Researcher: The target is a DUF3885 domain-containing protein from Clostridium: MTVNQFKEDTITNDLSFFYRDKEYFIFLLNDGYHVGQYDDESNEKVFGKYKDIDKNFNDMIENWFIEDKLLKNIINEIKINY

The starting binder is an antibody Fv, numbered sequentially along each chain: VH: DVQLQESGPSLVKPSQTLSLTCSVTGDSGHPGFGSWIRKFPGNRLEYMGYVLLFGKTDYNPSLKSRISITRDTSKNQYYLDLNSVTTEDTATYYCANFRRHYWGQGTLVTVSA VL: DIVLTQSPATLSVTPGNSVSLSCRASQSVNNFLHWYQQKSHESPRLLIKYARYRLSGIPSRFSGSGSGTDFTLSINSVETEDFGMYFCQQRDQGGPTFGGGTKLEIK

Modelled complex:
């Protein structure tokens, strides 16, 4: 999937996805992207320092590490559970 | 598919606490967060609040003094408690999941002496 | 509180024709404006998020536009299944609020 398709999915859906054997979530709320791992509260983050959905999305994919890899580098490896 | 169903009393007396349960079933695996919305007679909708995956809440300021939304992840349920109800709280109450993508069928609660 | 004013209150249309529903906010909500549909005896259904993003499974005849204070939901070639209530909702500030609704009915 393209990065633009992924971005629209994060806007039009509350996503969960699998990367390897763990499940993660992306919820776009009024104060930005709330993301994390379902079974680990300590990994919850909010990407919401901008008033711009596109800027918050770019911040999320460029700065959210999942098992030592940036989200932007694994978009083709995740399996989305809509 | 995710399915939500509200349950609780259909009649509550003034000054009592209205307590409702939202049961979540389906293939999502994790109910994420739950929210409550109500529809008054005359078709006015009011957002009540939500509870996030790890217990953080956000309430409509107009209800903040008397609302509590909680969850039990082991049962895939979340709950609404609305204290000190009056006849003006008569409404159809809906639970919703994943930012209102999935809604329950709604339950009419009448507040009457 | 941000007041959302929907107009018209009732809109009568013959199936096959196109309509536009208006939502006006008392102050800017940027693009944090959402559209819901509620048919008789059904729960509300979210159609459009953030003024223009149609949700998966929503027919392409539905579209949204606008920003700031003036928003439009358009339905091209209304079908009989589209009759019901339509609500706008804002979530920008002051707690979420809904508009009073527009009833779409058969002419």
């Amino acid at each position: 999937m393209t990065v633009n398709q992924f971005k629209e999915d994060t806007i039009t859906n509350d996503l969960s996805f699998f990367y390897r054997d763990k499940e993660y979530f992306i919820f776009l709320l009024n104060d930005g992207y709330h993301v994390g791992q379902y079974d680990d509260e300590s990994n919850e983050k909010v990407f919401g320092k901008y008033k711009d959905i596109d800027k918050n999305f770019n911040d999320m994919i460029e700065n959210w590490f999942i098992e030592d890899k940036l989200l932007k580098n694994i978009i083709n490896e995740i399996k989305i559970n809509y | 598919d995710v399915q939500l169903q509200e349950s609780g009393p259909s009649l509550v007396k003034p000054s009592q606490t209205l307590s409702l349960t939202c049961s979540v079933t389906g293939d999502s695996g994790h109910p994420g967060f739950g929210s409550w919305i109500r529809k008054f007679p005359g078709n006015r909708l009011e957002y009540m609040g939500y509870v996030l995956l790890f217990g953080k809440t956000d309430y409509n300021p107009s209800l903040k003094s008397r609302i509590s939304i909680t969850r039990d992840t082991s049962k895939n349920q979340y709950y609404l408690d609305l204290n000190s109800v009056t006849t003006e709280d008569t409404a159809t109450y809906y639970c919703a999941n994943f930012r209102r993508h999935y809604w329950g069928q709604g339950t009419l609660v009448t507040v009457s002496a | 509180d941000i007041v959302l004013t929907q107009s018209p209150a009732t809109l009568s249309v013959t199936p096959g024709n196109s309509v536009s529903l208006s939502c006006r906010a008392s102050q800017s909500v940027n693009n944090f404006l959402h559209w819901y549909q509620q048919k008789s005896h059904e729960s509300p259904r979210l159609l459009i998020k953030y003024a223009r993003y149609r949700l998966s499974g929503i027919p392409s005849r539905f579209s949204g536009s606008g920003s700031g204070t003036d928003f439009t939901l358009s339905i091209n070639s209304v079908e009989t299944e589209d009759f019901g209530m339509y609500f706008c909702q804002q979530r920008d500030q002051g707690g979420p609020t809904f508009g009073g609704g527009t009833k779409l009915e058969i002419k």

Where does it sit?

Modeller: The heavy chain covers the target's hydrophobic F25, F27 and L29, reaching Y38 and the acidic D14, E23 and E41. The light chain meets target I11, L28, N30 and I53. None of these binders has been made or assayed, so structures and outcomes alike are predictions.

Researcher: What do heavy G29R and H30R do?

Modeller: Predicted binding is improved, and this mutant becomes the parent. Where glycine has no steady contact, heavy R29 lies against target Y82 and hydrogen-bonds to its backbone. Heavy R30 trades histidine's hydrogen bond to target E23 for packing there and a salt bridge with D39. Long, positive side chains plausibly suit this acidic edge.

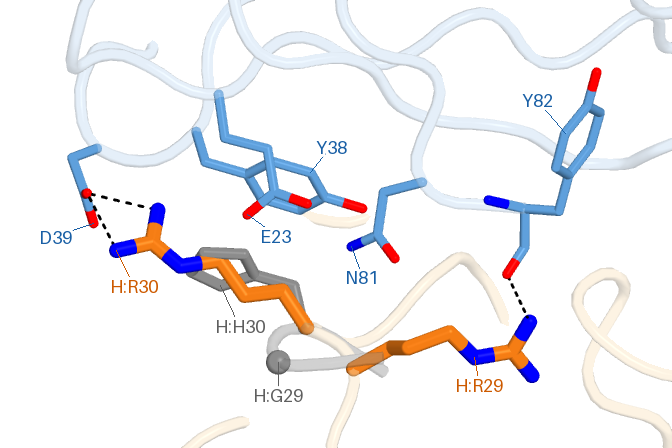
Heavy G29R and H30R, old side chains gray and new orange, with target E23, Y38, D39 and Y82 in blue. In every panel, a dashed line is a polar contact in that particular model; only those that persist from model to model count as bonds in the text.

Researcher: And heavy L53M and R99K with light Y53A and L55G?

Modeller: Predicted binding is greatly reduced, with no reliable pose. In the parent, heavy L53 touches target F25 and Y38, while heavy R99 hydrogen-bonds to target S16, N81 and Y82. The light changes remove side chains covering target I11, T12 and I53, so several losses may combine.

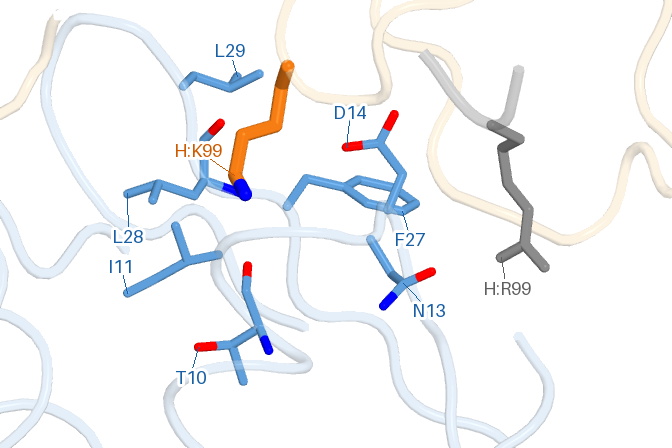
Heavy R99K laid onto the parent's pose, near target D14, F27 and L29.

Researcher: What about heavy P31F and Y50L?

Modeller: They sharply reduce predicted binding, leaving the placement uncertain. The parent's heavy P31 backbone bonds to target Y38, and heavy Y50 touches target L29 and hydrogen-bonds to D31. Leucine lacks tyrosine's hydroxyl, which may contribute.

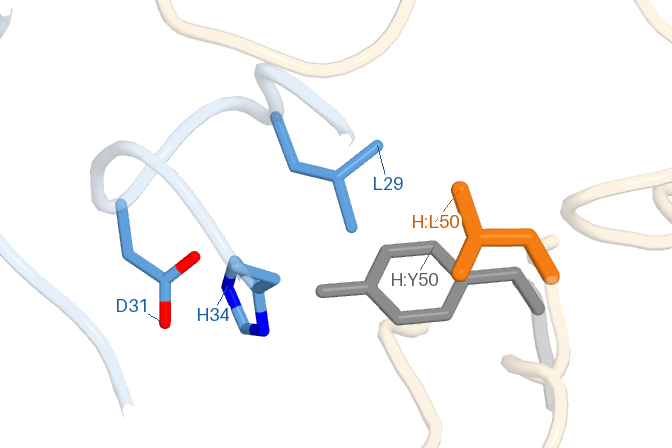
Heavy Y50L with target L29, D31 and H34.

Researcher: Heavy F98Y with light N30E?

Modeller: Predicted binding is essentially unchanged, so the parent stays. Either ring at heavy 98 only grazes target D14. Light E30 makes fuller contact with target K51 than asparagine does, without evident benefit from the opposite charges.

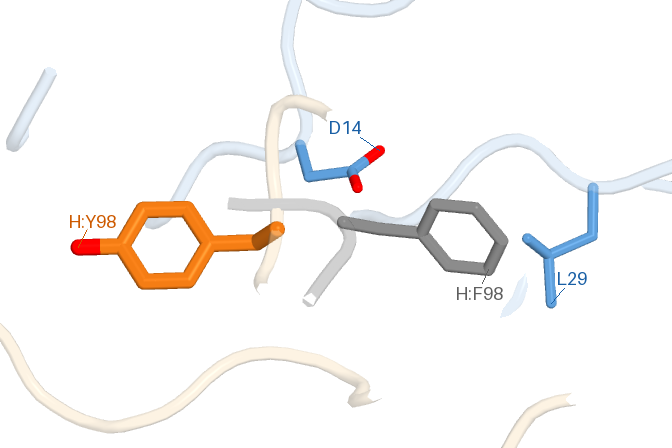
Heavy F98Y with target D14 and L29.

Researcher: How do heavy R30L and light Y50L fare?

Modeller: Predicted binding is much reduced, and no dependable pose emerges. Leucine can reproduce neither heavy R30's salt bridge with target D39 nor light Y50's hydrogen bond to the target L29 backbone. Either loss could matter.

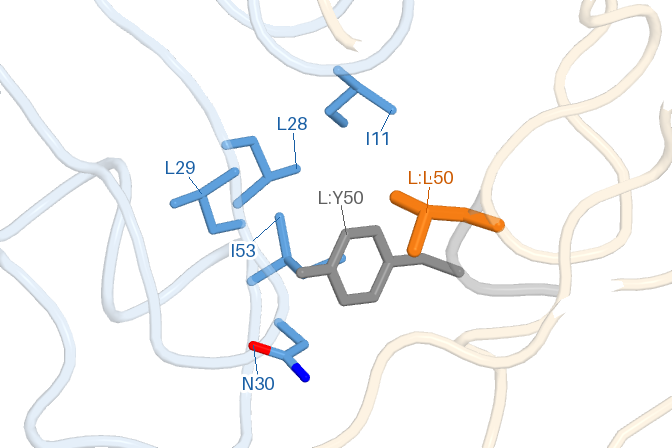
Light Y50L with target L28, L29 and I53.

Researcher: Light N30H and L55Y?

Modeller: They reduce predicted binding. Light H30 loses a faint contact with target K51, while light Y55 rests on target T12 as leucine does. Light K49 gains a salt bridge to target D14, but heavy-chain packing on target Y82 and H34 disappears, perhaps outweighing it.

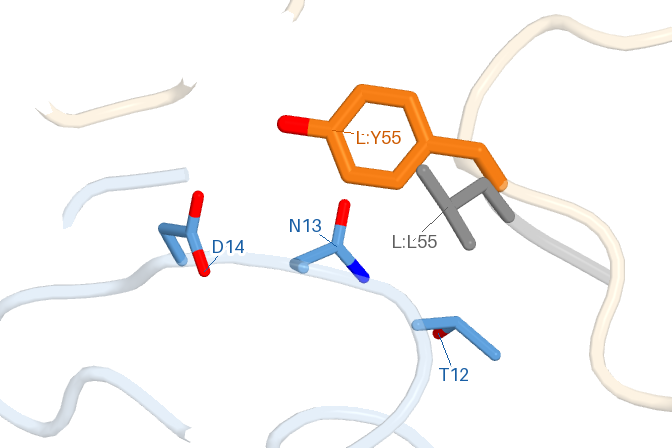
Light L55Y with target T12, N13 and D14.

Researcher: What happens with heavy R99L and light L55A?

Modeller: Predicted binding is reduced. Heavy L99 lies against target D14, F27 and L29 but gives up arginine's hydrogen bonds, and light A55 no longer reaches target T12. The added hydrophobic contact apparently does not compensate.

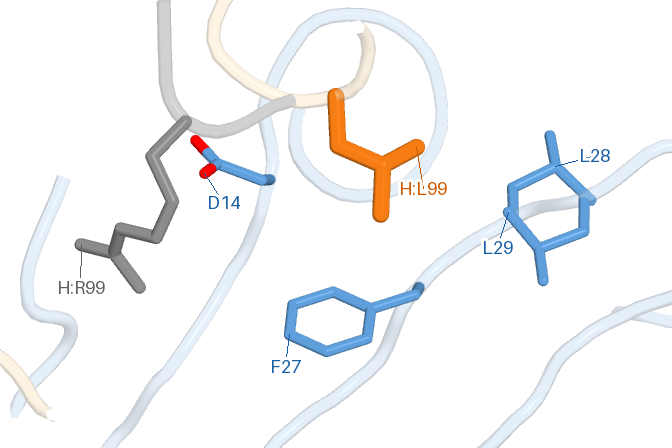
Heavy R99L near target D14, F27 and L29, with the parent laid onto the mutant's pose.

Researcher: Heavy R29I with light F32D?

Modeller: This mutant has reduced predicted binding. Heavy I29 lets go of target Y82. Light F32's packing against target K51 gives way to an aspartate that merely brushes target N30, so the negative charge earns no salt bridge with that lysine.

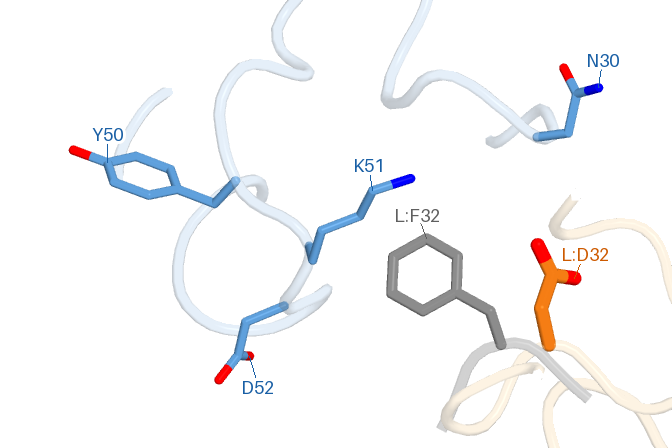
Light F32D with target N30, K51 and D52.

Researcher: And heavy R99Q with light L55R?

Modeller: Predicted binding is reduced. Heavy Q99 exchanges arginine's hydrogen bonds for packing and a backbone bond with target D14, while light R55 keeps little of leucine's contact with target T12. Heavy R29 and P31 also lose hydrogen bonds, suggesting a wider disturbance.

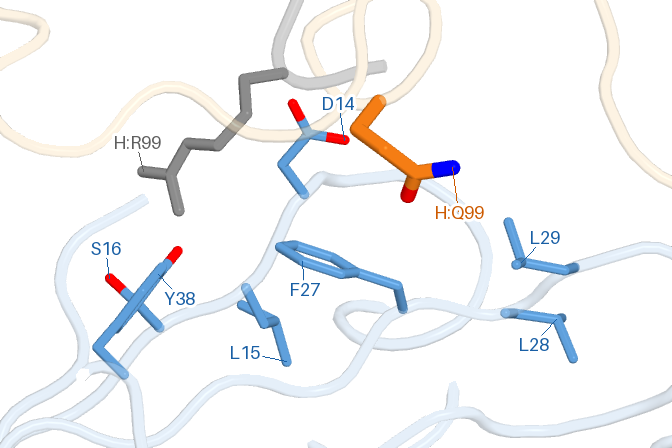
Heavy R99Q with target D14, S16 and F27.

Researcher: What of heavy P31A, G32V, L52F and F98V?

Modeller: Together they reduce predicted binding. Heavy F52 and V98 gain packing on target F27 and L29, but heavy A31 and V32 make no steady contact, and their loop loses its bonds to target Y38, D39 and Y82. Those polar anchors may be worth more than the new packing.

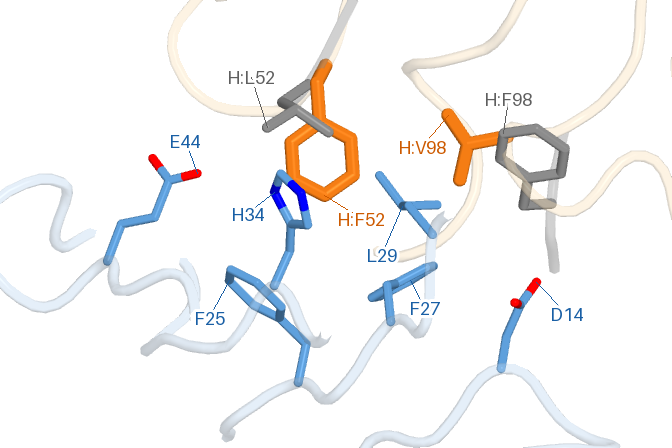
Heavy L52F and F98V with target F27, L29 and H34.

Researcher: Suppose heavy L52F comes with heavy F98R?

Modeller: That leaves predicted binding about unchanged, and neither change is kept. Heavy R98 turns a glancing contact with target D14 into a salt bridge and bonds to the L28 backbone. Heavy F52 moves from target H34 to F25 and F27. Heavy Y50 and F54 lose some packing, possibly cancelling the gains.

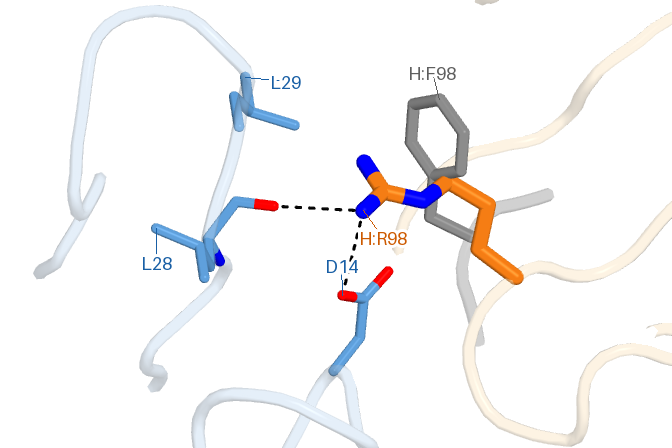
Heavy F98R with target D14, L28 and L29.

Researcher: Light N30T and Y53I?

Modeller: Predicted binding is strongly reduced, without a trustworthy pose. In the parent, light N30 hardly meets target K51, whereas light Y53 covers target I11 and I53. Losing that ring is the likelier cause, though the pair cannot establish it.

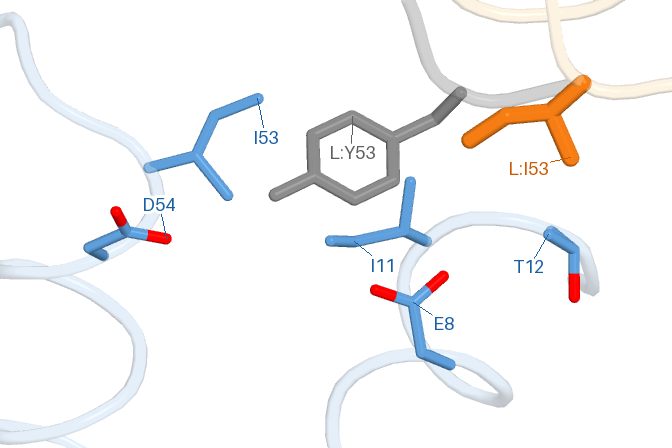
Light Y53I with target E8, I11 and I53.

Researcher: How about heavy G32E and light Y50V?

Modeller: They greatly reduce predicted binding, and the pose is unresolved. Glutamate adds bulk and charge where heavy G32 skims the target's hydrophobic F27. Valine probably cannot span target L28 and I53 as light Y50 does, and it has no hydroxyl.

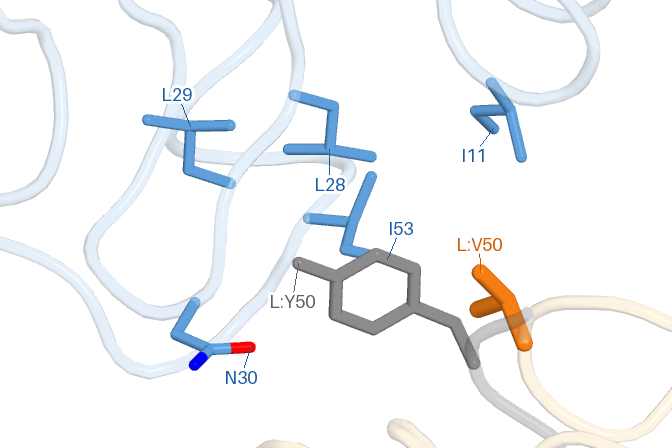
Light Y50V with target L28, L29 and I53.

Researcher: Heavy L53V with light Y50R?

Modeller: Here predicted binding is reduced. Heavy V53 retains target F25 and Y38 and adds F27. Light R50 leaves target L28, L29 and I53 for T12 and a salt bridge with E8, while contacts with target Y82 and K51 disappear elsewhere. The bridge seems a poor exchange.

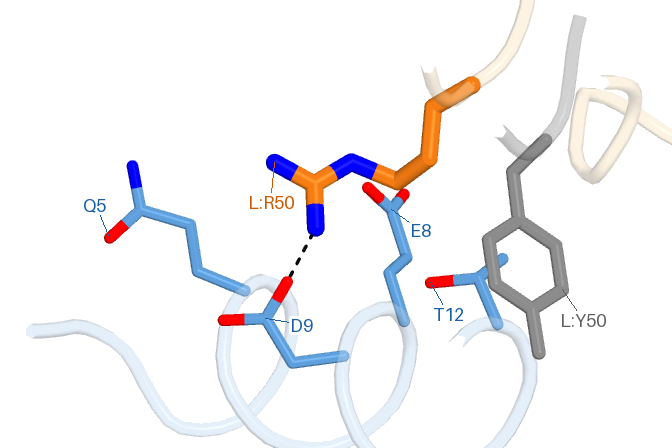
Light Y50R near target E8 and T12, with the parent laid onto the mutant's pose.

Researcher: What follows from heavy F33L, F54Y and R99A with light R54S?

Modeller: Predicted binding is reduced. Heavy L33 swaps target L29 for D14, and heavy Y54 bonds to the target Q37 backbone but leaves E44. Heavy A99 replaces arginine's bonds with contacts to target N13 and D14. Light 54 stays marginal. Other contacts with target Y38, H34 and K51 vanish, so no single cause stands out.

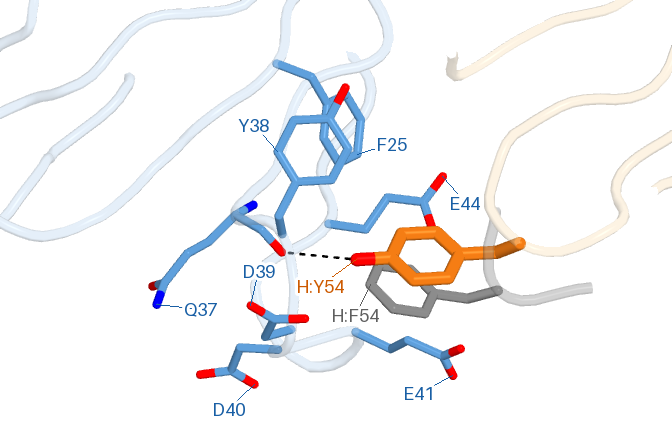
Heavy F54Y with target F25, Q37, E41 and E44.

Researcher: Heavy Y50P and F54Q, plus light Y50W and S56D?

Modeller: Predicted binding is severely reduced, with no convincing placement. All replace contacting residues: heavy Y50 meets target L29 and D31, heavy F54 covers target F25, E41 and E44, light Y50 sits on target L28 and I53, and light S56 bonds to target N13. Proline may also distort the backbone.

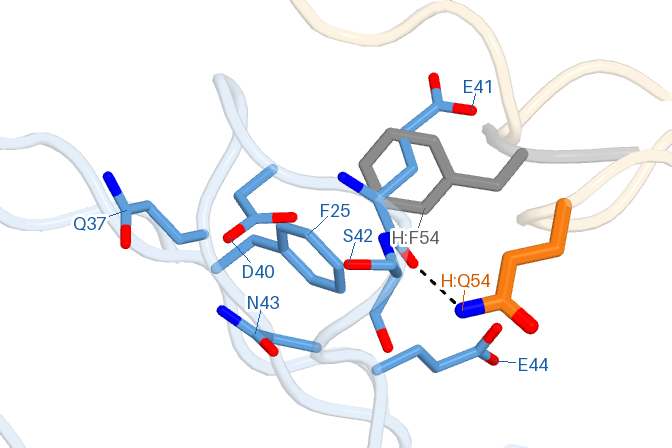
Heavy F54Q with target F25, E41 and E44.

Researcher: And light R91A with D92Y?

Modeller: Predicted binding is improved, making this mutant the parent. Light A91 still touches target N30, so that contact does not need arginine. Unlike the aspartate, light Y92 engages target K51, through packing and a backbone hydrogen bond, and light N30 now bonds to that lysine's backbone. An aromatic ring plausibly suits lysine's long hydrocarbon stem.

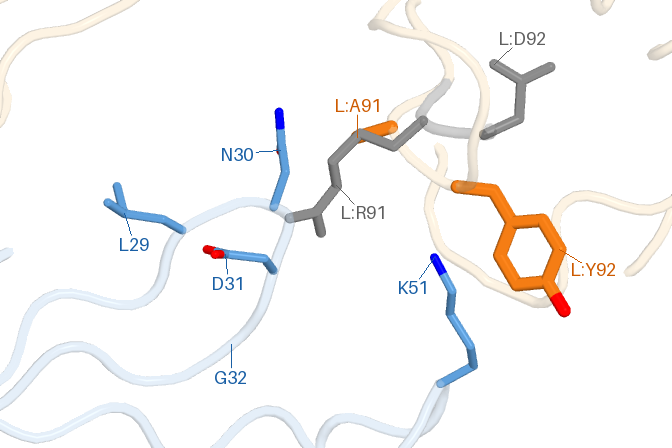
Light R91A and D92Y with target N30 and K51.

Researcher: What about heavy L52E and R99S with light Q93T and G94S?

Modeller: They improve predicted binding and are carried forward. Heavy E52 keeps leucine's packing on target H34, adds a hydrogen bond to it and reaches L29, despite the like charge of target E44 nearby. Heavy S99 gives up arginine's bonds to target S16, Y38 and N81 but holds D14 through backbone and side chain, joined by heavy N97. Neither light position has steady contact before or after. The bonds around target D14 and H34 may explain the gain, but no change is isolated.

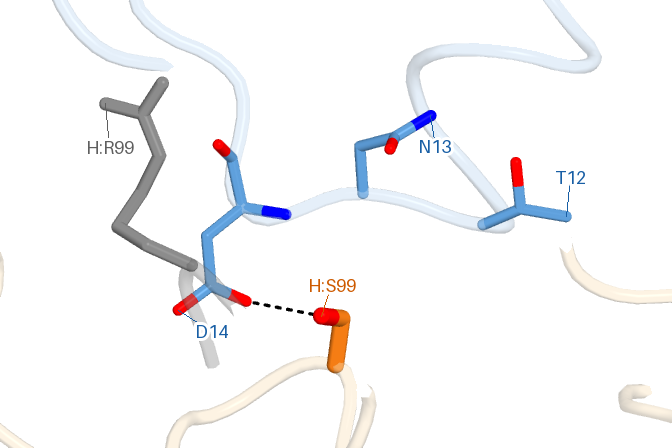
Heavy R99S near target T12, N13 and D14, with the parent laid onto the mutant's pose.

Researcher: Which design is best overall?

Modeller: That last mutant, with a confidently modelled interface and predicted binding greatly improved over the start. It carries heavy G29R, H30R, L52E and R99S, and light R91A, D92Y, Q93T and G94S: VH: DVQLQESGPSLVKPSQTLSLTCSVTGDSRRPGFGSWIRKFPGNRLEYMGYVELFGKTDYNPSLKSRISITRDTSKNQYYLDLNSVTTEDTATYYCANFSRHYWGQGTLVTVSA VL: DIVLTQSPATLSVTPGNSVSLSCRASQSVNNFLHWYQQKSHESPRLLIKYARYRLSGIPSRFSGSGSGTDFTLSINSVETEDFGMYFCQQAYTSGPTFGGGTKLEIK

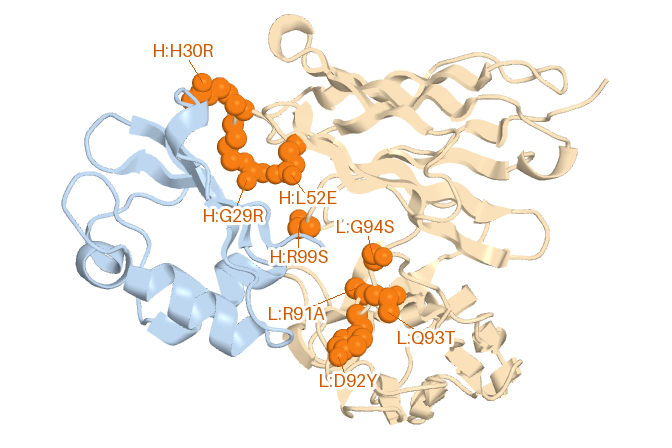
The final complex, target pale blue and binder pale orange, with side chains that differ from the start as orange spheres.

Researcher: So what does this target want from a binder?

Modeller: The predictions favor a hydrophobic centre with polar anchors around it. Heavy Y50, L53, F54 and F98 cover target F25, F27 and L29, while tyrosines at light 50 and 53 cover the patch around target I11. At the edges, they favor arginines at heavy 29 and 30 for target Y82, E23 and D39, aromatics at light 32 and 92 against target K51, and hydrogen-bonding partners for target H34 and D14, supplied together by heavy E52 and S99.

They disfavor replacing those tyrosines or light L55, and putting lysine, leucine, glutamine or alanine at heavy 99, although each warning comes from combined changes. Above all, they discourage gaining a salt bridge or extra packing at the expense of established contacts elsewhere.